# A nanobody against a Clostridium PqqD family protein

Let's begin with the surface our binder is to cover, on a PqqD family protein from Clostridium. It takes in strands, neighboring helices and a little loop, with a mixture of hydrophobic, polar and charged side chains.

Here is the target: MDIKLNTKVLKNCNTYVSEINEDKAIMNLEKGEYFALNSIGSRIWDALDETSIPSEIINILIKEYDINEEKCTDSVLKFLNKLYEIGLLNIA

And here is the starting nanobody: QVQLQESGGGLVQAGGSLRLSCAASGSTFSIYAMGWYRQAPGKEREFVAGIFSIGIANYADSVKGRFTISRDNAKNTVYLQMNSLKPEDTAVYYCAVNDSILPARISDPDIEYDYWGQGTQVTVSS

Predicted complex (target, then binder):
């Protein structure tokens, strides 16, 4: 995986975001593809406005949700690497 | 572990209607994709309809205009309203959910579903 705990990441600014409740639909404007995020994926997307560092995102989620740190780490890294793969996230 | 409880199947005359329900429990996060598949004897399981938590729905061409999918996010329950039923709609209908954290492409109905119900029989007589 290209993104690790200390890899600085930034949202792709060429995106369009729609929100319904806690969930999001995000379009990669360059590719014209829409993606749906669930509540936790949407919270991670919003946390990228607070920090560029995956380990800091994990710390935010552990404080807000009752989840195991090891499982949270695995899920966040997989999620961020997927965002990078589909063009919604860049490595700084 | 997500558990799925399907209901609403049965026998109906052609032209009639049925409403299927599927309640999901045991999910840690909101379930962002829920859907219905069906399988007639001797055939492959085929996509019927899917819906994201944000309310965007997709349908197989064979059911467009006749079937309506909806969901109640508070109950993690998906519904399939089946109108103008035809004998070819006879199948076992399966509820499916994706509770993965990963982004799902909205325009691609071939979402990988993690959990499946046991199925409910829908029989449409002529």
């Amino acid at each position: 995986m290209d993104i690790k705990l200390n890899t600085k990441v930034l949202k792709n600014c060429n995106t369009y975001v729609s929100e319904i409740n806690e969930d999001k639909a995000i379009m990669n404007l360059e590719k014209g593809e829409y993606f749906a995020l669930n509540s936790i994926g949407s919270r991670i997307w919003d946390a990228l406005d607070e920090t560029s560092i995956p380990s800091e995102i994990i710390n935010i989620l552990i404080k807000e949700y009752d989840i195991n740190e090891e499982k949270c780490t695995d899920s966040v890294l997989k999620f961020l690497n997927k965002l990078y793969e589909i063009g919604l996230l860049n490595i700084a | 572990q997500v558990q799925l409880q399907e209901s609403g199947g049965g026998l109906v005359q052609a032209g009639g209607s049925l409403r299927l329900s599927c309640a999901a429990s045991g999910s840690t996060f909101s379930i962002y994709a829920m859907g219905w598949y069906r399988q007639a004897p001797g055939k492959e399981r085929e996509f019927v309809a899917g819906i994201f938590s944000i309310g965007i729905a997709n349908y197989a061409d064979s059911v467009k205009g006749r079937f309506t999918i909806s969901r109640d996010n508070a109950k993690n329950t998906v519904y399939l309203q089946m109108n103008s039923l035809k004998p070819e709609d006879t199948a076992v209908y399966y509820c499916a959910v994706n509770d993965s954290i990963l982004p799902a492409r909205i325009s691609d109905p071939d979402i990988e579903y993690d959990y499946w119900g046991q199925g409910t029989q829908v029989t449409v007589s002529s």

Numbering runs sequentially along each chain, with no antibody scheme. Every structure and binding effect you will see, however plausible, is computed rather than measured. At each step, a script makes replacements in the baseline, the best design so far, and we compare the two.

## Step 1: A104G

We start with A104G, in the binder's CDR3 loop. The starting design has no reliable pose, so we can't say what Ala104 touches.

Applied to the baseline, A104G is predicted to be roughly binding-neutral, and we don't keep it. Gly104 does form a backbone-to-backbone hydrogen bond with the target's Ala36, but that brings no clear overall gain.

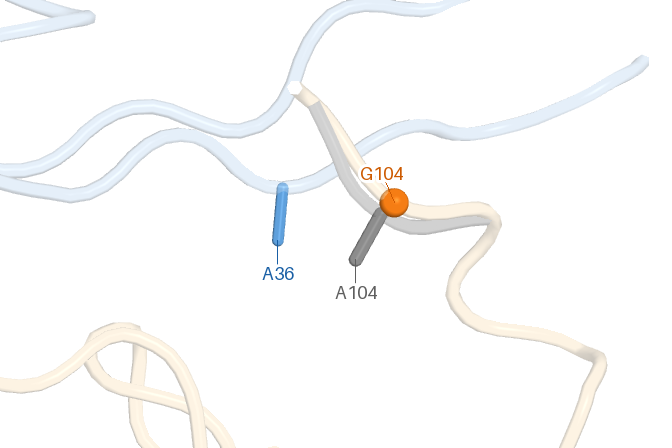
A104G beside the target's Ala36, with the old side chain in gray, the new one in orange and target residues in blue. Here and below, any dashes link polar atoms that lie close in one sampled model; the discussion ignores those that don't recur across predictions.

## Step 2: S53H/S100Y

Now S53H/S100Y puts rings in place of serines in CDR2 and CDR3. Again, the old contacts are unknown.

The mutant is classed as affinity-reducing in the prediction and is dropped. It has no dependable pose either, so we have no contacts to explain the loss.

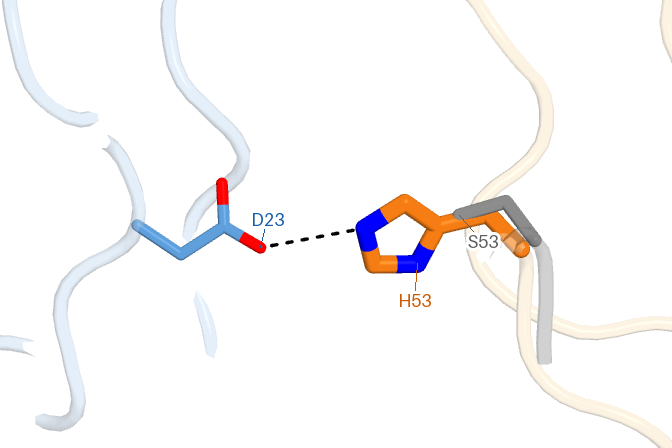
S53H near the target's Asp23, with the old binder laid onto the new pose.

## Step 3: A33R/A104G

A33R/A104G combines an arginine in CDR1 with the glycine we have already met. Neither alanine has contacts we can assign.

This variant is predicted to be a stronger binder of the target, and it becomes the baseline. Gly104 again bonds to the backbone of the target's Ala36, while the binder's Arg33 makes no lasting target contact. Since glycine alone changed little, the arginine seems to contribute, by itself or in partnership. The contacts don't show how.

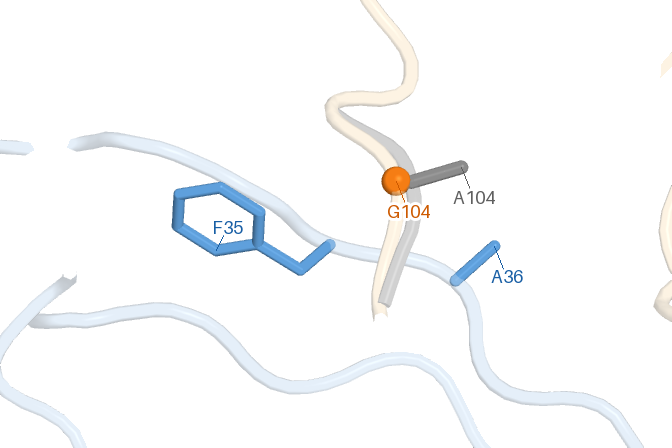
A104G with the target's Phe35 and Ala36.

## Step 4: P103V

Next is P103V, in CDR3. Pro103 rests against the target's Leu37, Phe79, Lys82 and Ile86, a largely hydrophobic patch.

Following P103V, the binder is expected to bind more tightly, and we carry the valine forward. It keeps Leu37, Phe79 and Lys82, and trades Ile86 for Leu83.

Its neighbors shift too. The binder's Leu102 leaves the target's Lys78, gaining contact with Ile40 and a backbone hydrogen bond with Asn38. The binder's Ile101 lets go of Ile40 and Ser75, and its Ile54 reaches Ala36. Valine probably suits the greasy patch while freeing the loop from proline's constraint.

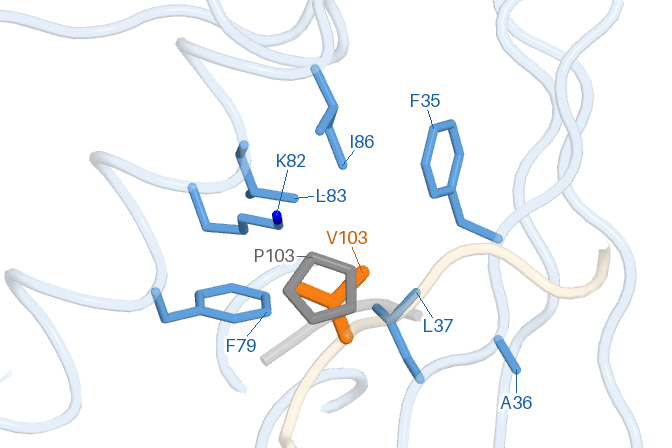
P103V among the target's Leu37, Phe79, Lys82, Leu83 and Ile86.

## Step 5: S53R/I101F

Consider S53R/I101F. In CDR2, Ser53 lies against the target's Asp23 and hydrogen-bonds to the backbone of Leu37. In CDR3, Ile101 only grazes the target's Asn38.

In the model, this pair strongly disfavors binding, so the baseline stands. No reliable pose remains. Arginine may be too long for the serine's place, but the phenylalanine could also be responsible.

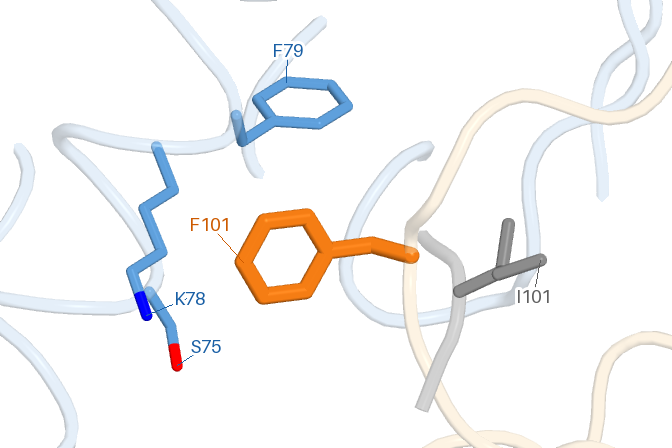
I101F near the target's Ser75, Lys78 and Phe79, with the variant laid onto the earlier design's pose.

## Step 6: S30D

S30D takes us to CDR1. The hydroxyl of Ser30 hydrogen-bonds to the target's Asp23 and Ser39, including the backbone of Ser39, and its own backbone also bonds to Ser39.

The predicted classification is sharply affinity-reducing, and we discard it. The pose becomes uncertain. Aspartate can't donate a hydrogen bond as the hydroxyl does, and it would probably repel Asp23.

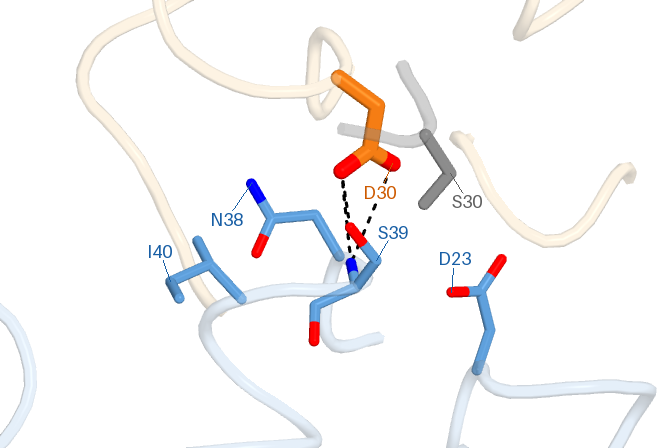
S30D with the target's Asp23, Asn38, Ser39 and Ile40.

## Step 7: S30R

What about the opposite charge? S30R replaces the same serine, with its bonds to the target's Asp23 and Ser39.

As a variant of the baseline, S30R is predicted to be a far weaker binder, again without a trustworthy pose. Ser30 stays. With both charges faring badly, the likely requirement is a small hydroxyl at just the right distance.

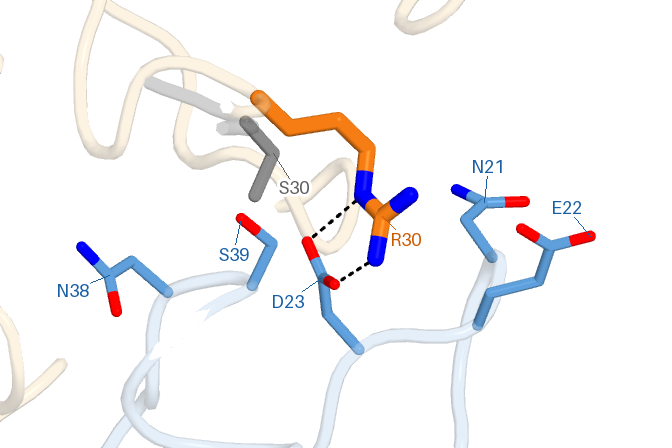
S30R with the target's Asn21, Glu22, Asp23, Asn38 and Ser39.

## Step 8: L102T

Back in CDR3, we have L102T. Leu102 nestles against the target's Ile40 and Phe79, and makes a backbone-to-backbone bond with Asn38.

After L102T, the binder is expected to bind about as tightly as the baseline, which we retain. Thr102 merely brushes the target's Ala36, Leu37, Phe79 and Lys82. Elsewhere, the binder's Tyr32 gains the target's Asn38, and Ile54 gains Ile20. At the target's Asp23, Ser53 swaps packing for a hydrogen bond, while framework Asn73 loses its bond. Perhaps the gains offset the losses.

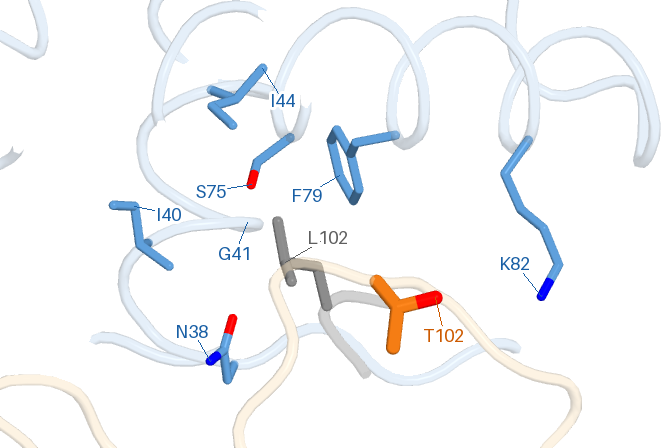
L102T with the target's Asn38, Ile40, Phe79 and nearby residues.

## Step 9: P109I

P109I lies further along CDR3, where Pro109 has no persistent contact with the target.

Applied to the baseline, P109I is predicted to favor binding, and we adopt it. Ile109 has no persistent contact either, so the interface offers no explanation. An effect on the loop's shape is possible.

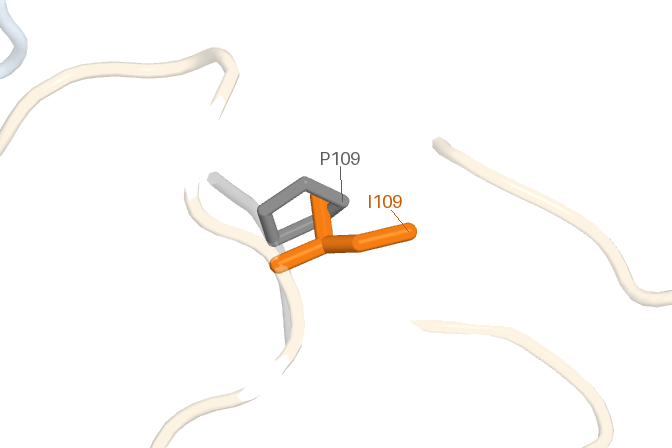
P109I, with no target residue close enough to be drawn.

## Step 10: I101H/R105I

I101H/R105I changes CDR3 in two places. Ile101 just skims the target's Asn38, while Arg105 forms a salt bridge with the target's Glu33 and lies against Phe35.

The mutant is computed to be strongly affinity-reducing and is set aside. It has no credible pose. Isoleucine can't make that salt bridge, which is a plausible cause, though we can't separate it from the histidine's effect.

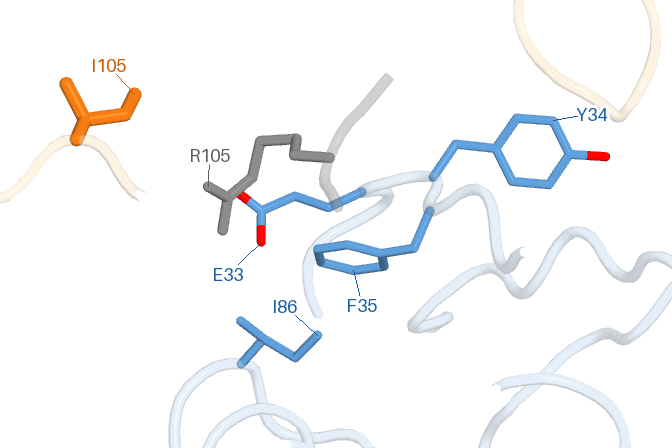
R105I near the target's Glu33, Tyr34, Phe35 and Ile86, with the variant laid onto the earlier design's pose.

## Step 11: L102T

Here is L102T again, on a baseline that now carries Ile109. Leu102 still contacts the target's Ile40 and Phe79 and bonds to the backbone of Asn38.

This time the variant is a weaker binder in the prediction, so leucine stays. Thr102 makes the same glancing contacts as before, and the same exchange occurs at the target's Asp23. The binder's Tyr32 gains the target's Leu37 and Asn38. Threonine probably fills the hydrophobic spot less well, but given the earlier tie, the cost seems to depend on context.

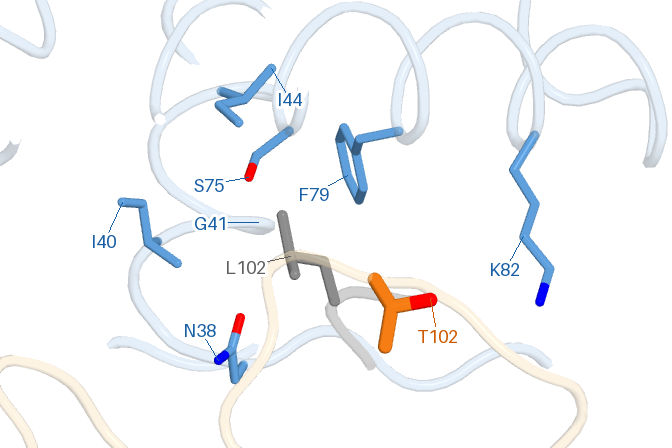
L102T with the target's Asn38, Ile40, Phe79 and their neighbors.

## Step 12: F52Y

F52Y adds a hydroxyl to a ring in CDR2. Phe52 leans on the target's Ala36.

Following F52Y, the binder is expected to bind less tightly, and we keep phenylalanine. Tyr52 still touches Ala36, but the binder's Ile54 no longer does. The hydroxyl finds no hydrogen-bond partner on the target and may disturb this nonpolar cluster.

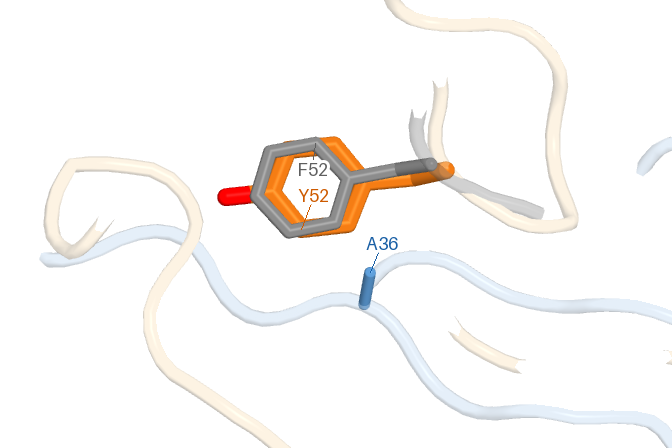
F52Y beside the target's Ala36.

## Step 13: I54L

I54L, also in CDR2, changes only the branching. Ile54 spans the target's Asp23, Lys24, Ala25 and Ala36.

The model says I54L disfavors binding, so it isn't kept. Leu54 holds on to Asp23, Lys24 and Ala25, but exchanges Ala36 for Ile20. The binder's Ser30 also loses a backbone hydrogen bond to the target's Asn38. Shape appears to matter here as well as hydrophobicity.

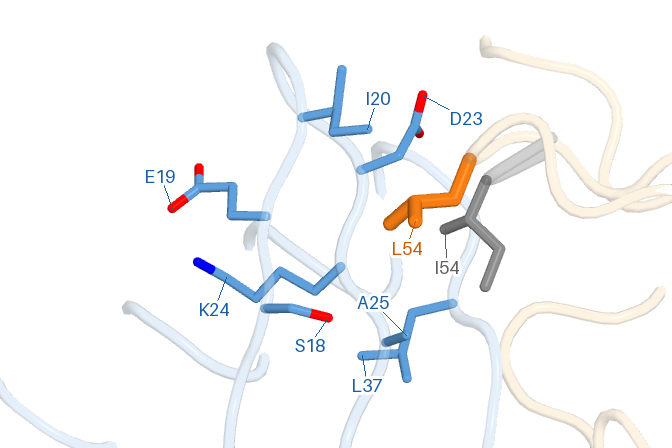
I54L with the target's Ile20, Asp23, Lys24, Ala25 and nearby residues.

## Step 14: L102V/R105P

L102V/R105P alters both the CDR3 leucine that meets the target's Asn38, Ile40 and Phe79, and the arginine that meets Glu33 and Phe35.

Its predicted class is strongly affinity-reducing, and the baseline is unchanged. Val102 only brushes the target's Ala36, Leu37 and Phe79. Pro105 touches Glu33 and Phe35, but the salt bridge is gone. The binder's Tyr32 gains the target's Leu37 and Asn38, and the Ser100 backbone bonds to Asn38, apparently without making up the difference. Either replacement, or both, could account for the drop.

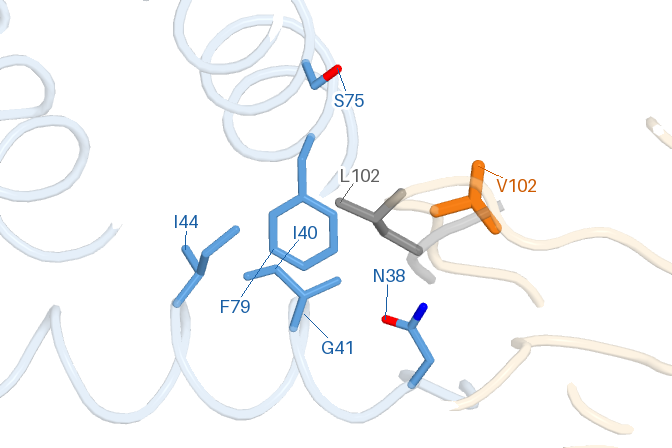
L102V with the target's Asn38, Ile40, Phe79 and surrounding residues.

## Step 15: G104L

G104L gives a side chain to the CDR3 glycine whose backbone pairs with the target's Ala36.

G104L is modelled as a far weaker binder, so glycine remains. The backbone bond survives, but CDR1 rearranges. The binder's Phe29 leaves the target's Ile40 and Tyr65 for Glu22, and Ser30 loses its bond to Asp23. The binder's Tyr32 picks up Leu37 and a bond to the Ala36 backbone. Leucine's bulk probably forces the binder to sit differently.

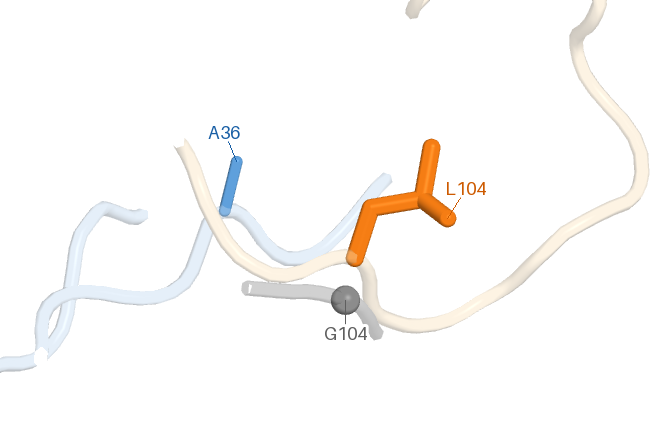
G104L beside the target's Ala36.

## Step 16: Y32H

Y32H puts a smaller ring in CDR1, where Tyr32 presses against the target's Ala36.

With Y32H, the binder is predicted to bind less tightly, and we stay with tyrosine. His32 makes only light contact with the target's Ala36 and Asn38. The binder's Leu102 gains packing against Asn38, but Phe52 loses Ala36, and Ser53 loses both its Asp23 contact and its bond to Leu37. The larger ring may help hold CDR2 in place.

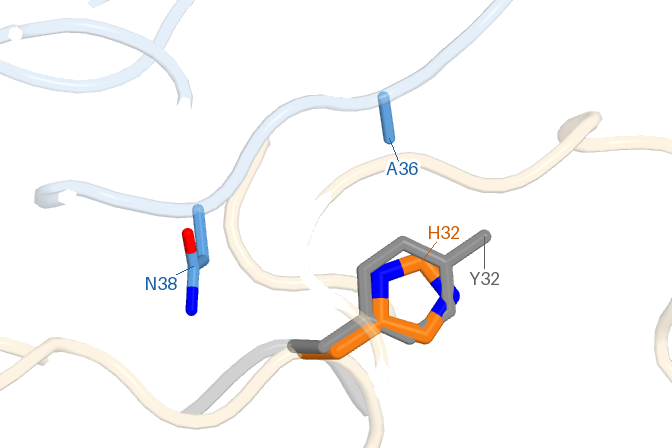
Y32H with the target's Ala36 and Asn38.

## Step 17: S53Y

S53Y replaces the CDR2 serine that sits against the target's Asp23 and bonds to the Leu37 backbone.

Applied to the baseline, it is predicted to disfavor binding heavily, and we drop it. Tyr53 hydrogen-bonds to Asp23 and lies against Asp23, Asn38 and Ser39, and the binder's Phe29 gains the target's Ile67. But the Leu37 bond disappears, as do the bonds from the binder's Ser30 and Asn73 to Asp23. The ring seems to crowd the polar network, which would also fit the earlier pairs containing histidine or arginine here.

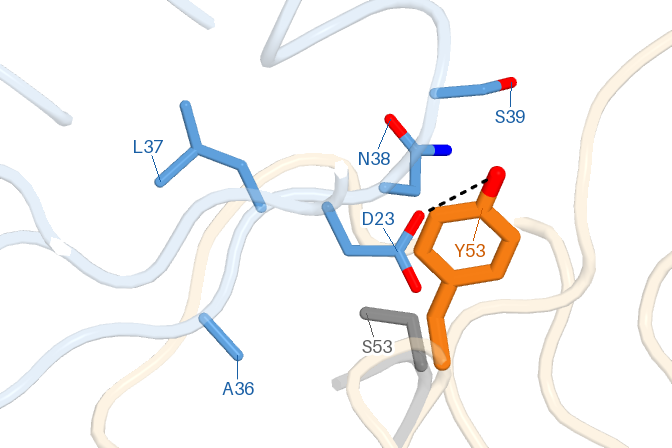
S53Y with the target's Asp23, Ala36, Leu37, Asn38 and Ser39.

## Step 18: V103N/I106W

Now take V103N/I106W, in CDR3. Val103 sits among the target's Leu37, Phe79, Lys82 and Leu83. Ile106 lies along Tyr34, Phe35 and Ala36, pairing its backbone with that of Tyr34.

The mutant is predicted to be severely affinity-reducing and is not kept. No reliable pose remains. A polar amide may suit the hydrophobic patch poorly, and tryptophan may be too large, but we can't tell their effects apart.

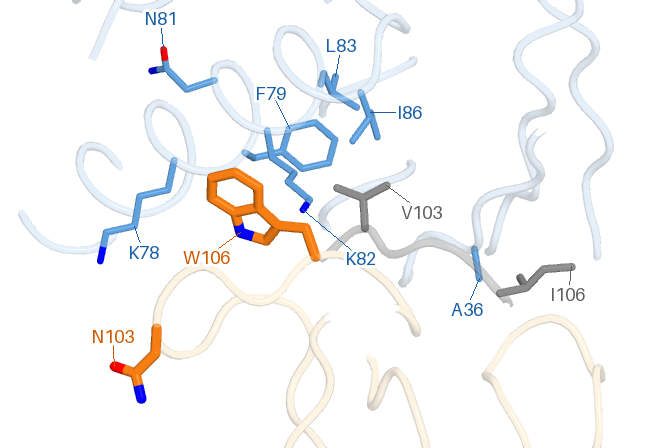
V103N and I106W near the target's Ala36, Phe79, Lys82, Leu83 and Ile86, with the variant laid onto the earlier design's pose.

## What this target wants

The best design is the baseline from step 9, carrying A33R/P103V/A104G/P109I. It is predicted to bind far better than the start, and its modelled interface is well defined.

Here is its sequence: QVQLQESGGGLVQAGGSLRLSCAASGSTFSIYRMGWYRQAPGKEREFVAGIFSIGIANYADSVKGRFTISRDNAKNTVYLQMNSLKPEDTAVYYCAVNDSILVGRISDIDIEYDYWGQGTQVTVSS

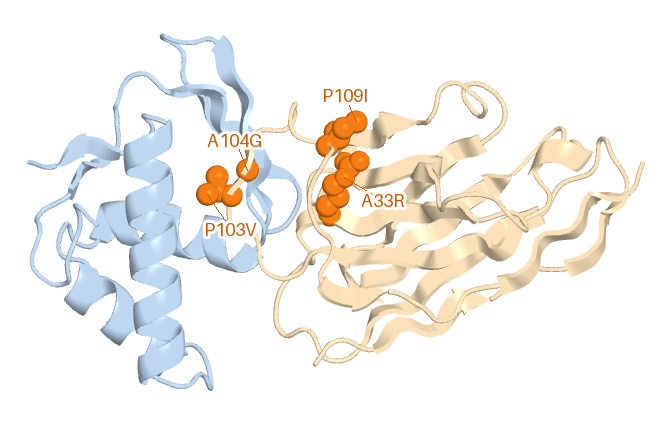
The whole final complex, with the target in pale blue, the binder in pale orange and side chains that differ from the start as orange spheres.

So what do the predictions favor? First, a CDR3 that runs along the target's strand, with Gly104 and Ile106 bonding to the backbone at Ala36 and Tyr34. Beside them, Leu102 and Val103 offer aliphatic side chains to the target's Leu37, Ile40, Phe79 and Leu83. Arg105 supplies a positive charge for Glu33, although it was never changed alone.

Second, they favor small hydroxyls, the binder's Ser30 and Ser53, in the polar network around the target's Asp23, Leu37 backbone and Ser39, supported by framework Asn73.

Third, they favor close packing around the target's Ala36, from the binder's aromatic Tyr32 and Phe52 and its branched Ile54. The binder's Phe29, never varied, covers Ile40 and Tyr65. Arg33 and Ile109 belong to the favored design too, though neither has a steady target contact.

The predictions argue against either charge at binder position 30, bulk at 53 or 104, and probably a shorter side chain at 102. Even conservative replacements at 32, 52 and 54 carry a predicted cost, so favor side chains that fit without dislodging their neighbors.